The target is a 4Fe-4S dicluster domain-containing protein from Comamonadaceae.

Target sequence: MPDHLSKRTAVLPVIARNLCTGCGWCVAACPDHLLVLEVDGQRRKAAELPRPELCPGCGKCLPVCNFRAIRLVKRSAQVPAGGP

Starting antibody Fv, with its heavy (HC) and light (LC) chains each numbered sequentially: VH: QVQLQQSGAEVKKPGSSVKVSCKASGGSSNSPYISWVRQAPGQGLEWMGGIFITRGAPNYAQKFQGRVTITADESTSTAYMELSSLRSEDTAVYYCAQEDYSFEALDYWGKGTLVTVSS VL: SYVLTQPPSASGTPGQRVAISCSGSNSNIGVLFVHWYQQLPGAAPKLLIYSDNSRASGVPDRFSGSNSGTSASLAISRLQSEDEADYYCAALDLGNYGWVFGGGTKVTVL

The predicted pose of the binder on its target:
Amino acid sequence: MPDHLSKRTAVLPVIARNLCTGCGWCVAACPDHLLVLEVDGQRRKAAELPRPELCPGCGKCLPVCNFRAIRLVKRSAQVPAGGP
Amino acid sequence: QVQLQQSGAEVKKPGSSVKVSCKASGGSSNSPYISWVRQAPGQGLEWMGGIFITRGAPNYAQKFQGRVTITADESTSTAYMELSSLRSEDTAVYYCAQEDYSFEALDYWGKGTLVTVSS
Amino acid sequence: SYVLTQPPSASGTPGQRVAISCSGSNSNIGVLFVHWYQQLPGAAPKLLIYSDNSRASGVPDRFSGSNSGTSASLAISRLQSEDEADYYCAALDLGNYGWVFGGGTKVTVL
């Protein structure tokens, strides 16, 4: 029986800022309170993970994002800068 | 166990639109996400978009932005995909699939709806 | 064409091992999990392998998945006649924020 948490320590959520609306559902869903809303210089509010080393990779933020802006990325992988 | 029941096959003329339904039953998720994937004859799979049944906020693949409308009716647990301005290259089997939110895998698939576009 | 690259076909005799490659990029397979689907003739795709190497419920252990860098592989050991099908790799993609698929590999059992 597959366990969705069997790989959680190897992953970390990455937020696509251009899809994120800043709604805050993922911030509310994070049990360790690691996600925050951050406003950039162009008044674009988005979710952010400022201390990724503290994240256990539980993935609870994924199903609450209506815009599917959150991906579980492998920790050992190099994440491309920005979107297209 | 999740079951996805899709509406029947359709024959359409170029320039018209088609609306395909996908009724989800048997799952334990209180926020199921339904994706739409099409497959033209002899071709591979192409993701079109999806929707959370209970939240009504769709996501669209860029290729289909402006031509596809994805909606849901929570009371019947049914998702809908409407594709407008049909062309012959839109002839395909249109699948709905439910995602496992844990790893975003497309776990359960409907049987598909054949849409034929011909004059 | 397809964002992920698969060979169009592969074949073997019963009992042999067949492997199917899937090449992607650092916007999909290199940073995100790969999944594999089996599509029998006339049927909808069915989840076979998820999260790189985990077998879906009811999938025999002769099916296995692996990946390294931006490439993934599905292996079918002890090939059987019922394995004749099309196989697709899939991943989410950071660049287009949705699913990307390979073009499919038709496996023929000789």

All structures and binding effects here are computed predictions, not measurements.

## Trial 1

Problem: What happens with LC L94->D and LC W99->T, both in CDR-L3?

Solution: The model finds binding less likely, so the starting design remains the running best. LC L94 lies against target R71, while LC W99 grazes target R68. The variant has no reliable placement, leaving the cause unclear, though losing bulky side chains may unsettle the loop.

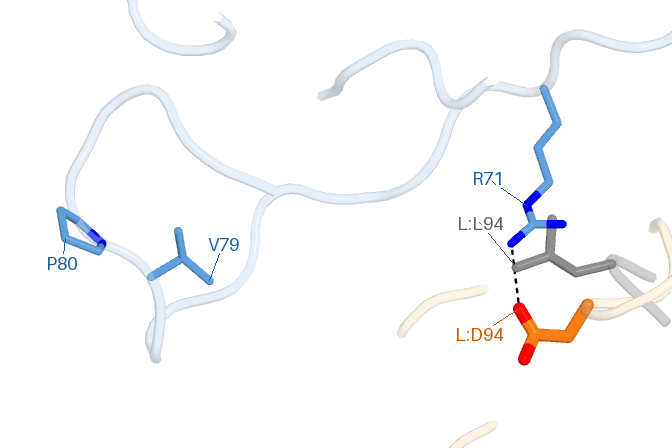
LC L94->D near target R71, V79 and P80, with the old side chain gray, the new one orange and the target blue. The close-ups each come from a single predicted structure, whose polar contacts are dashed; the text goes by what most predictions agree on, which may be fewer bonds.

## Trial 2

Problem: How do HC F52->L (CDR-H2), LC F33->D (CDR-L1) and LC G95->P (CDR-L3) fare?

Solution: They are predicted to make binding less likely and are dropped. Beforehand, HC F52 meets target N66 and R68, LC F33 covers target K7, V11 and K74, and LC G95 has no stable contact. The variant cannot be positioned with confidence, so neither the lost rings nor the rigid proline can be singled out.

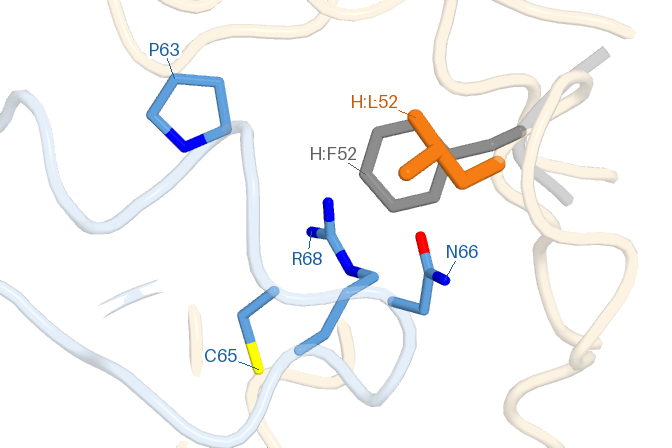
HC F52->L, overlaid on the earlier pose, near target P63, N66 and R68.

## Trial 3

Problem: What follows from LC V31->R (CDR-L1) with LC Y97->F (CDR-L3)?

Solution: This design is more likely to bind, by the model, and becomes the running best. LC R31 keeps the backbone hydrogen bond with target K74 but loses valine's packing on V73 and A77. LC F97 gives up hydrogen bonds to target N18 and R71, keeps A16 and L19, and adds packing on A69, I70 and R71. That largely nonpolar patch may suit phenylalanine, though this trial cannot separate the changes.

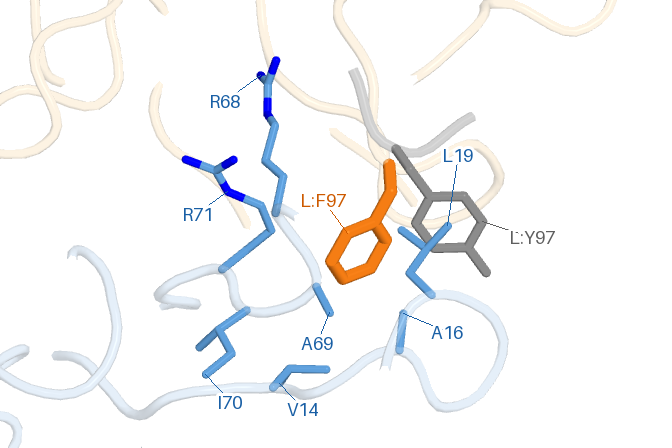
LC Y97->F among target A16, L19, A69, I70 and R71.

## Trial 4

Problem: What does HC Y101->L do in CDR-H3?

Solution: Binding becomes more likely in the model, and the change joins the running best. Tyrosine rests on target P63, whereas leucine reaches both L62 and P63. A branched aliphatic side chain probably fits this hydrophobic helix surface better.

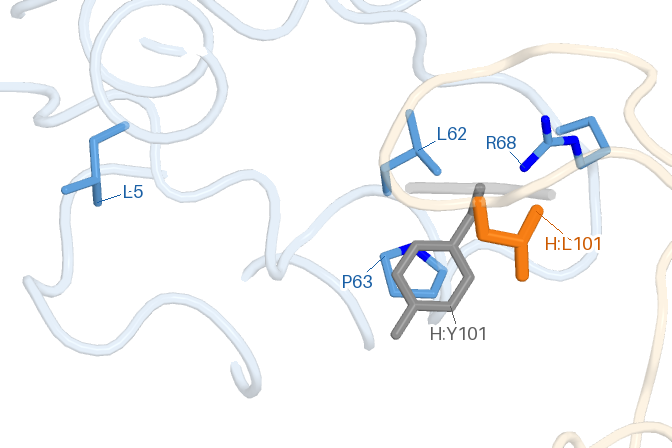
HC Y101->L beside target L62 and P63.

## Trial 5

Problem: What is the effect of LC F97->Y alone?

Solution: The variant is computed to be less likely to bind, so phenylalanine stays. Tyrosine regains a backbone hydrogen bond to target R71 but loses I70, and HC E104 leaves target L72. The added hydroxyl appears to seat the ring less well in its nonpolar patch.

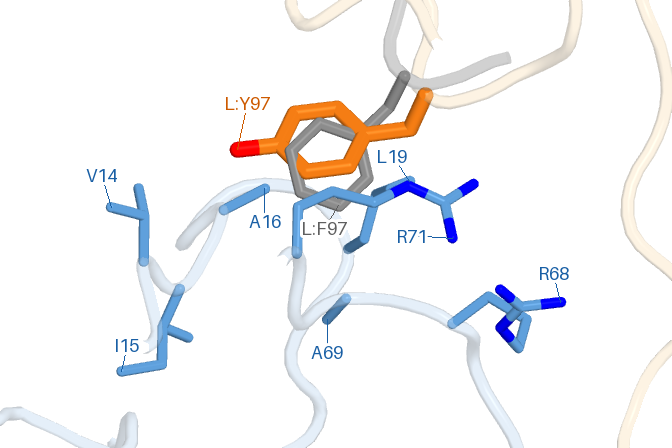
LC F97->Y near target A16, L19, A69 and R71.

## Trial 6

Problem: How do HC Y33->D (CDR-H1), HC A57->S (CDR-H2) and LC F97->W compare with the running best?

Solution: The predicted chance of binding is about the same, and none is kept. HC D33 trades packing on target R68 for a salt bridge, while HC S57 still meets target F67. LC W97 adds target V14 and a hydrogen bond to the R68 backbone, but HC N59 loses its bond to the F67 backbone. Gains and losses may cancel.

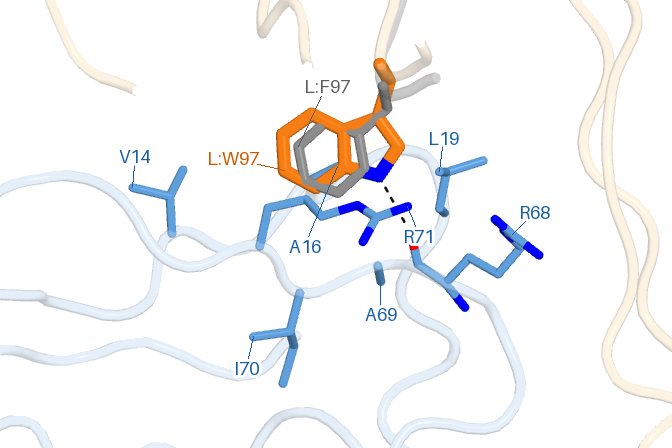
LC F97->W among target V14, A16, L19, R68 and I70.

## Trial 7

Problem: What comes of HC R55->Y (CDR-H2), LC Y50->N (framework) and LC S54->E (CDR-L2)?

Solution: By the model, this variant is less likely to bind, and it is discarded. HC Y55 still touches target N66 but lacks arginine's hydrogen bonds to it and the P63 backbone. LC E54 loses serine's bond to target K7, and LC position 50 makes no lasting contact either way. The missing hydrogen bonds may contribute.

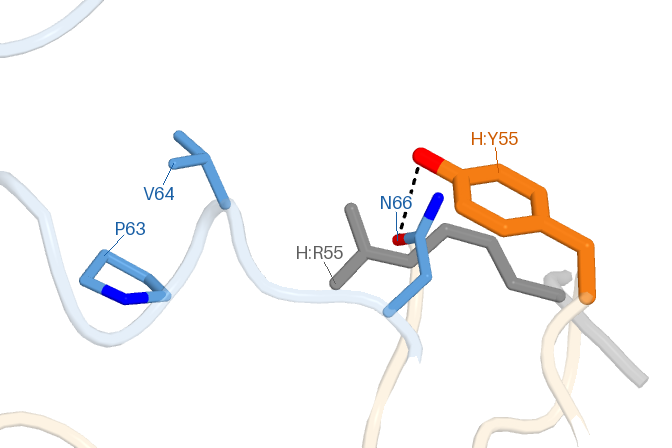
HC R55->Y near target P63, V64 and N66.

## Trial 8

Problem: What happens with HC E99->D and HC L101->A in CDR-H3, plus LC S54->N?

Solution: Binding is predicted to be less likely, so the running best stands. HC E99 forms salt bridges with target R68 and R71, but the shorter aspartate reaches only R68. HC A101 scarcely meets target L62 and P63, and LC N54 loses the bond to target K7. HC E104 also loses target L62, R71 and L72. Side-chain reach in CDR-H3 probably matters.

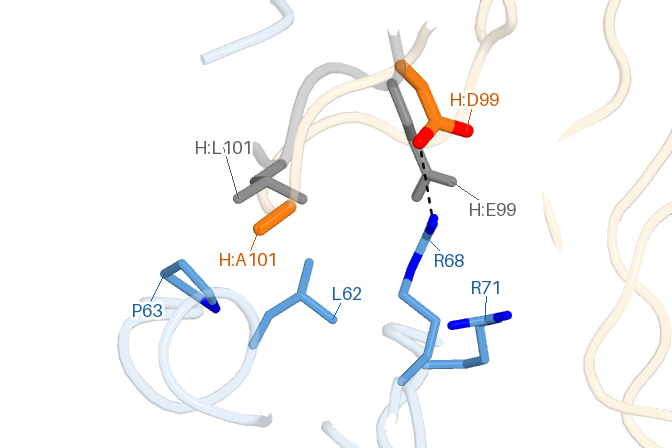
HC L101->A and HC E99->D near target L62, P63, R68 and R71.

## Trial 9

Problem: What does LC L32->G do in CDR-L1?

Solution: The model sees binding as about equally likely, and leucine is retained. Packing on target V73 gives way to a hydrogen bond from the glycine backbone to target K74, apparently an even exchange.

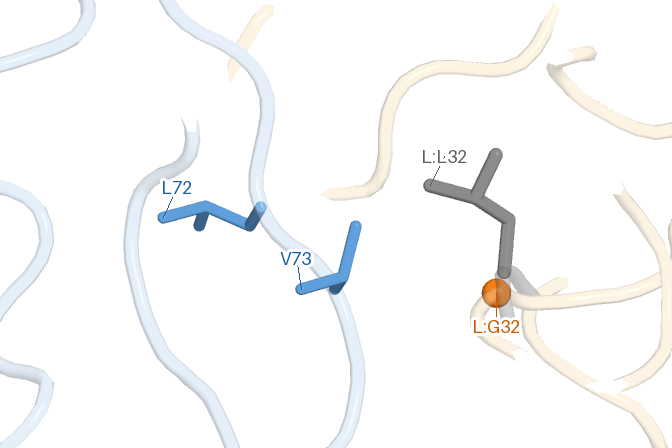
LC L32->G near target L72 and V73.

## Trial 10

Problem: How do HC F52->G, HC D107->Q (CDR-H3) and LC N96->S (CDR-L3) fare?

Solution: Together they make binding more likely, by the model, giving a new running best. HC G52 gives up packing on target N66 and R68, HC Q107 has no stable contact, and LC S96 only brushes target L19.

Their neighbours rearrange. HC R55 loses target P63 and N66, but the HC T54 backbone bonds to N66, HC N59 meets target L19, and LC F97 gains target I15. Removing the ring may let CDR-H2 settle differently, though no change is tested alone.

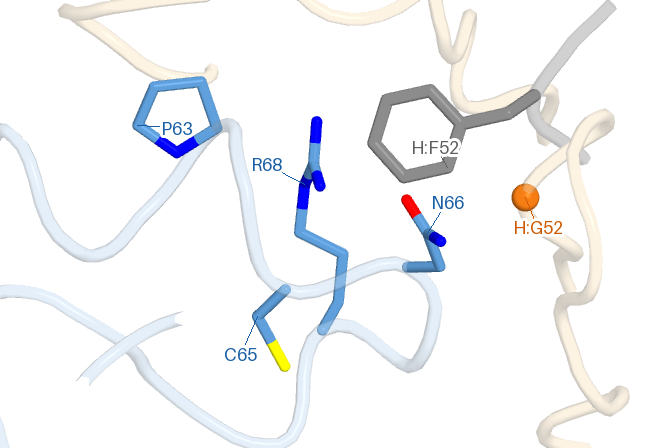
HC F52->G near target N66 and R68.

## Trial 11

Problem: What follows from LC F33->Y, LC S51->W (CDR-L2) and LC L94->Y?

Solution: The resulting design is modelled as less likely to bind and is set aside. LC W51 gains target H4 and K7, and LC Y94 gains target V14, V73 and P84. However, LC Y33 loses target R8, and LC F97 loses target I15. The added bulk may disturb the existing fit, but the contacts do not settle the cause.

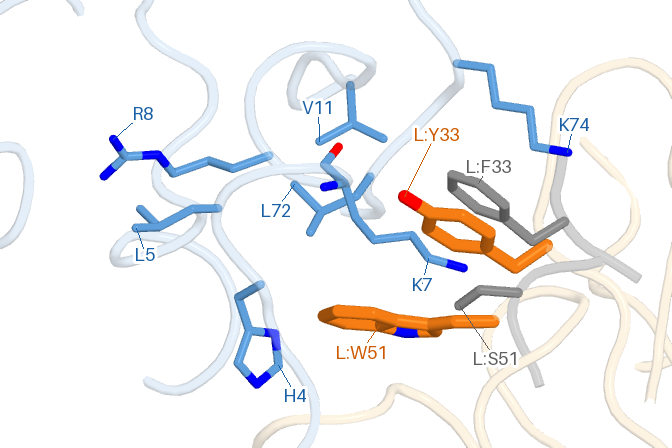
LC F33->Y and LC S51->W near target H4, K7, R8, V11 and K74.

## Trial 12

Problem: What is the effect of HC L101->N with LC F33->Y and LC F97->Y?

Solution: The computed likelihood of binding hardly moves, and the running best stays. LC Y33 again lacks target R8, and LC Y97 keeps only target A16 and L19. HC N101 holds target P63 and adds a hydrogen bond to R68. That bond might offset the lost packing, so this position need not be strictly nonpolar.

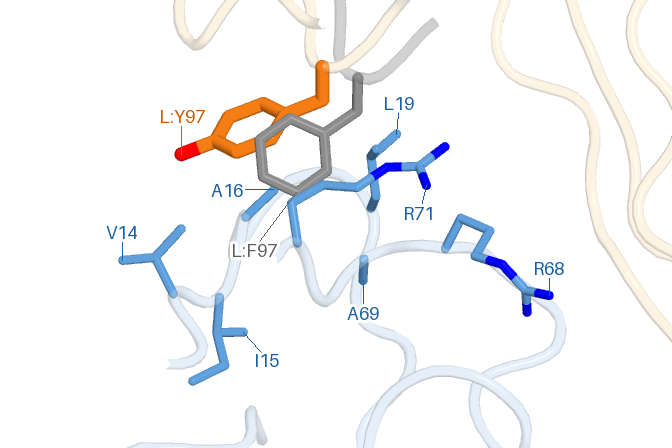
LC F97->Y near target I15, A16, L19 and A69.

## Trial 13

Problem: What comes of HC Y33->G, HC G52->Y and LC S51->D?

Solution: Binding is far less likely, by the model, and all are rejected. HC G33 loses nearly all contact with target R68. HC Y52 rests on target N66 and R68, and LC D51 forms a salt bridge with target R8. Yet the pose shifts, and HC T54, A57 and N59 lose target N66, F67 and L19, respectively. Losing one ring and adding another may dislodge CDR-H2.

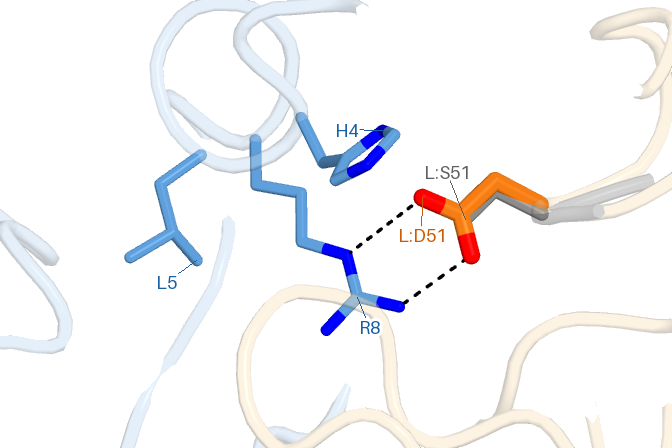
LC S51->D near target H4, L5 and R8.

## Trial 14

Problem: What does HC A57->G do?

Solution: The design is about as likely to bind as before, in the model, so alanine remains. Without the methyl group, contact with target F67 fades, while LC S51 gains target K7. The methyl seems to contribute little.

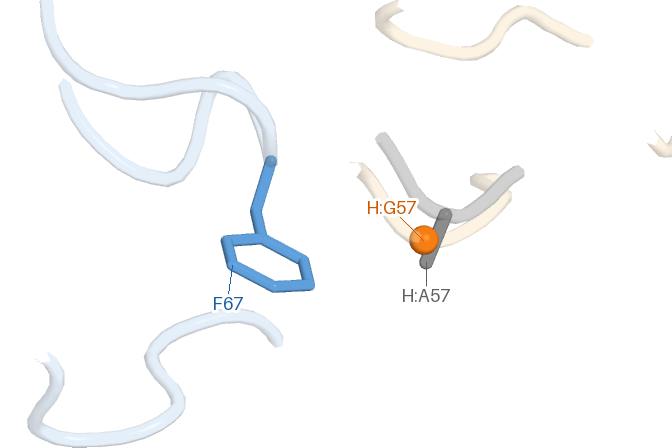
HC A57->G beside target F67.

## Trial 15

Problem: How do HC Y33->D and LC L32->T fare?

Solution: The model makes this pair far less likely to bind, leaving the running best unchanged. HC D33 forms a salt bridge with target R68, but LC T32 only skims target V73 and K74. HC T54 loses its bond to target N66, and LC F97 loses target I15. Earlier variants tolerated HC D33 and the loss of LC L32, so the cause may lie in this pairing or the rearranged CDR-H2.

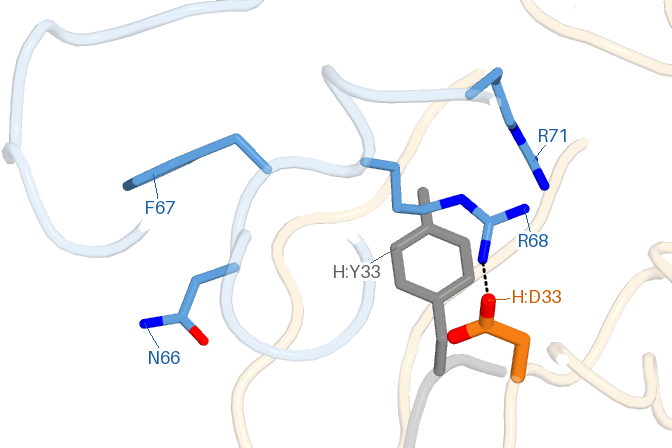
HC Y33->D near target N66, F67, R68 and R71.

## The overall best

The design from trial 10 is predicted to be far more likely to bind than the start. It carries HC F52->G, Y101->L and D107->Q, and LC V31->R, N96->S and Y97->F.

Final sequence: VH: QVQLQQSGAEVKKPGSSVKVSCKASGGSSNSPYISWVRQAPGQGLEWMGGIGITRGAPNYAQKFQGRVTITADESTSTAYMELSSLRSEDTAVYYCAQEDLSFEALQYWGKGTLVTVSS VL: SYVLTQPPSASGTPGQRVAISCSGSNSNIGRLFVHWYQQLPGAAPKLLIYSDNSRASGVPDRFSGSNSGTSASLAISRLQSEDEADYYCAALDLGSFGWVFGGGTKVTVL

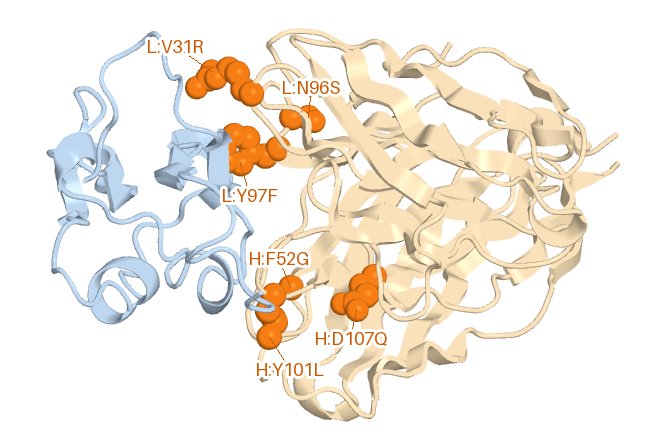
The final complex, with the target pale blue, the binder pale orange and changed side chains as orange spheres.

## What this target wants

The predictions favor hydrophobic side chains at two places: phenylalanine at LC 97, against target V14, I15, A16, L19, A69 and I70, and leucine at HC 101, against target P63. Single changes support both over tyrosine.

The favored design meets the target's basic residues with acids: HC E99 pairs with R68 and R71, HC E104 with R71, and LC D52 with K74. It keeps aromatic rings at HC 33, on target R68, and LC 33, on target R8, V11 and K74. Backbone hydrogen bonds join LC R31 to target K74 and HC T54 to target N66, with glycine at HC 52 probably leaving room for the latter.

On the less direct evidence of combined changes, the predictions disfavor shortening HC E99 and L101, replacing HC Y33 once HC 52 is glycine, and adding bulk at LC 51 and 94. A new salt bridge or extra packing does not ensure better predicted binding, especially when established contacts are lost.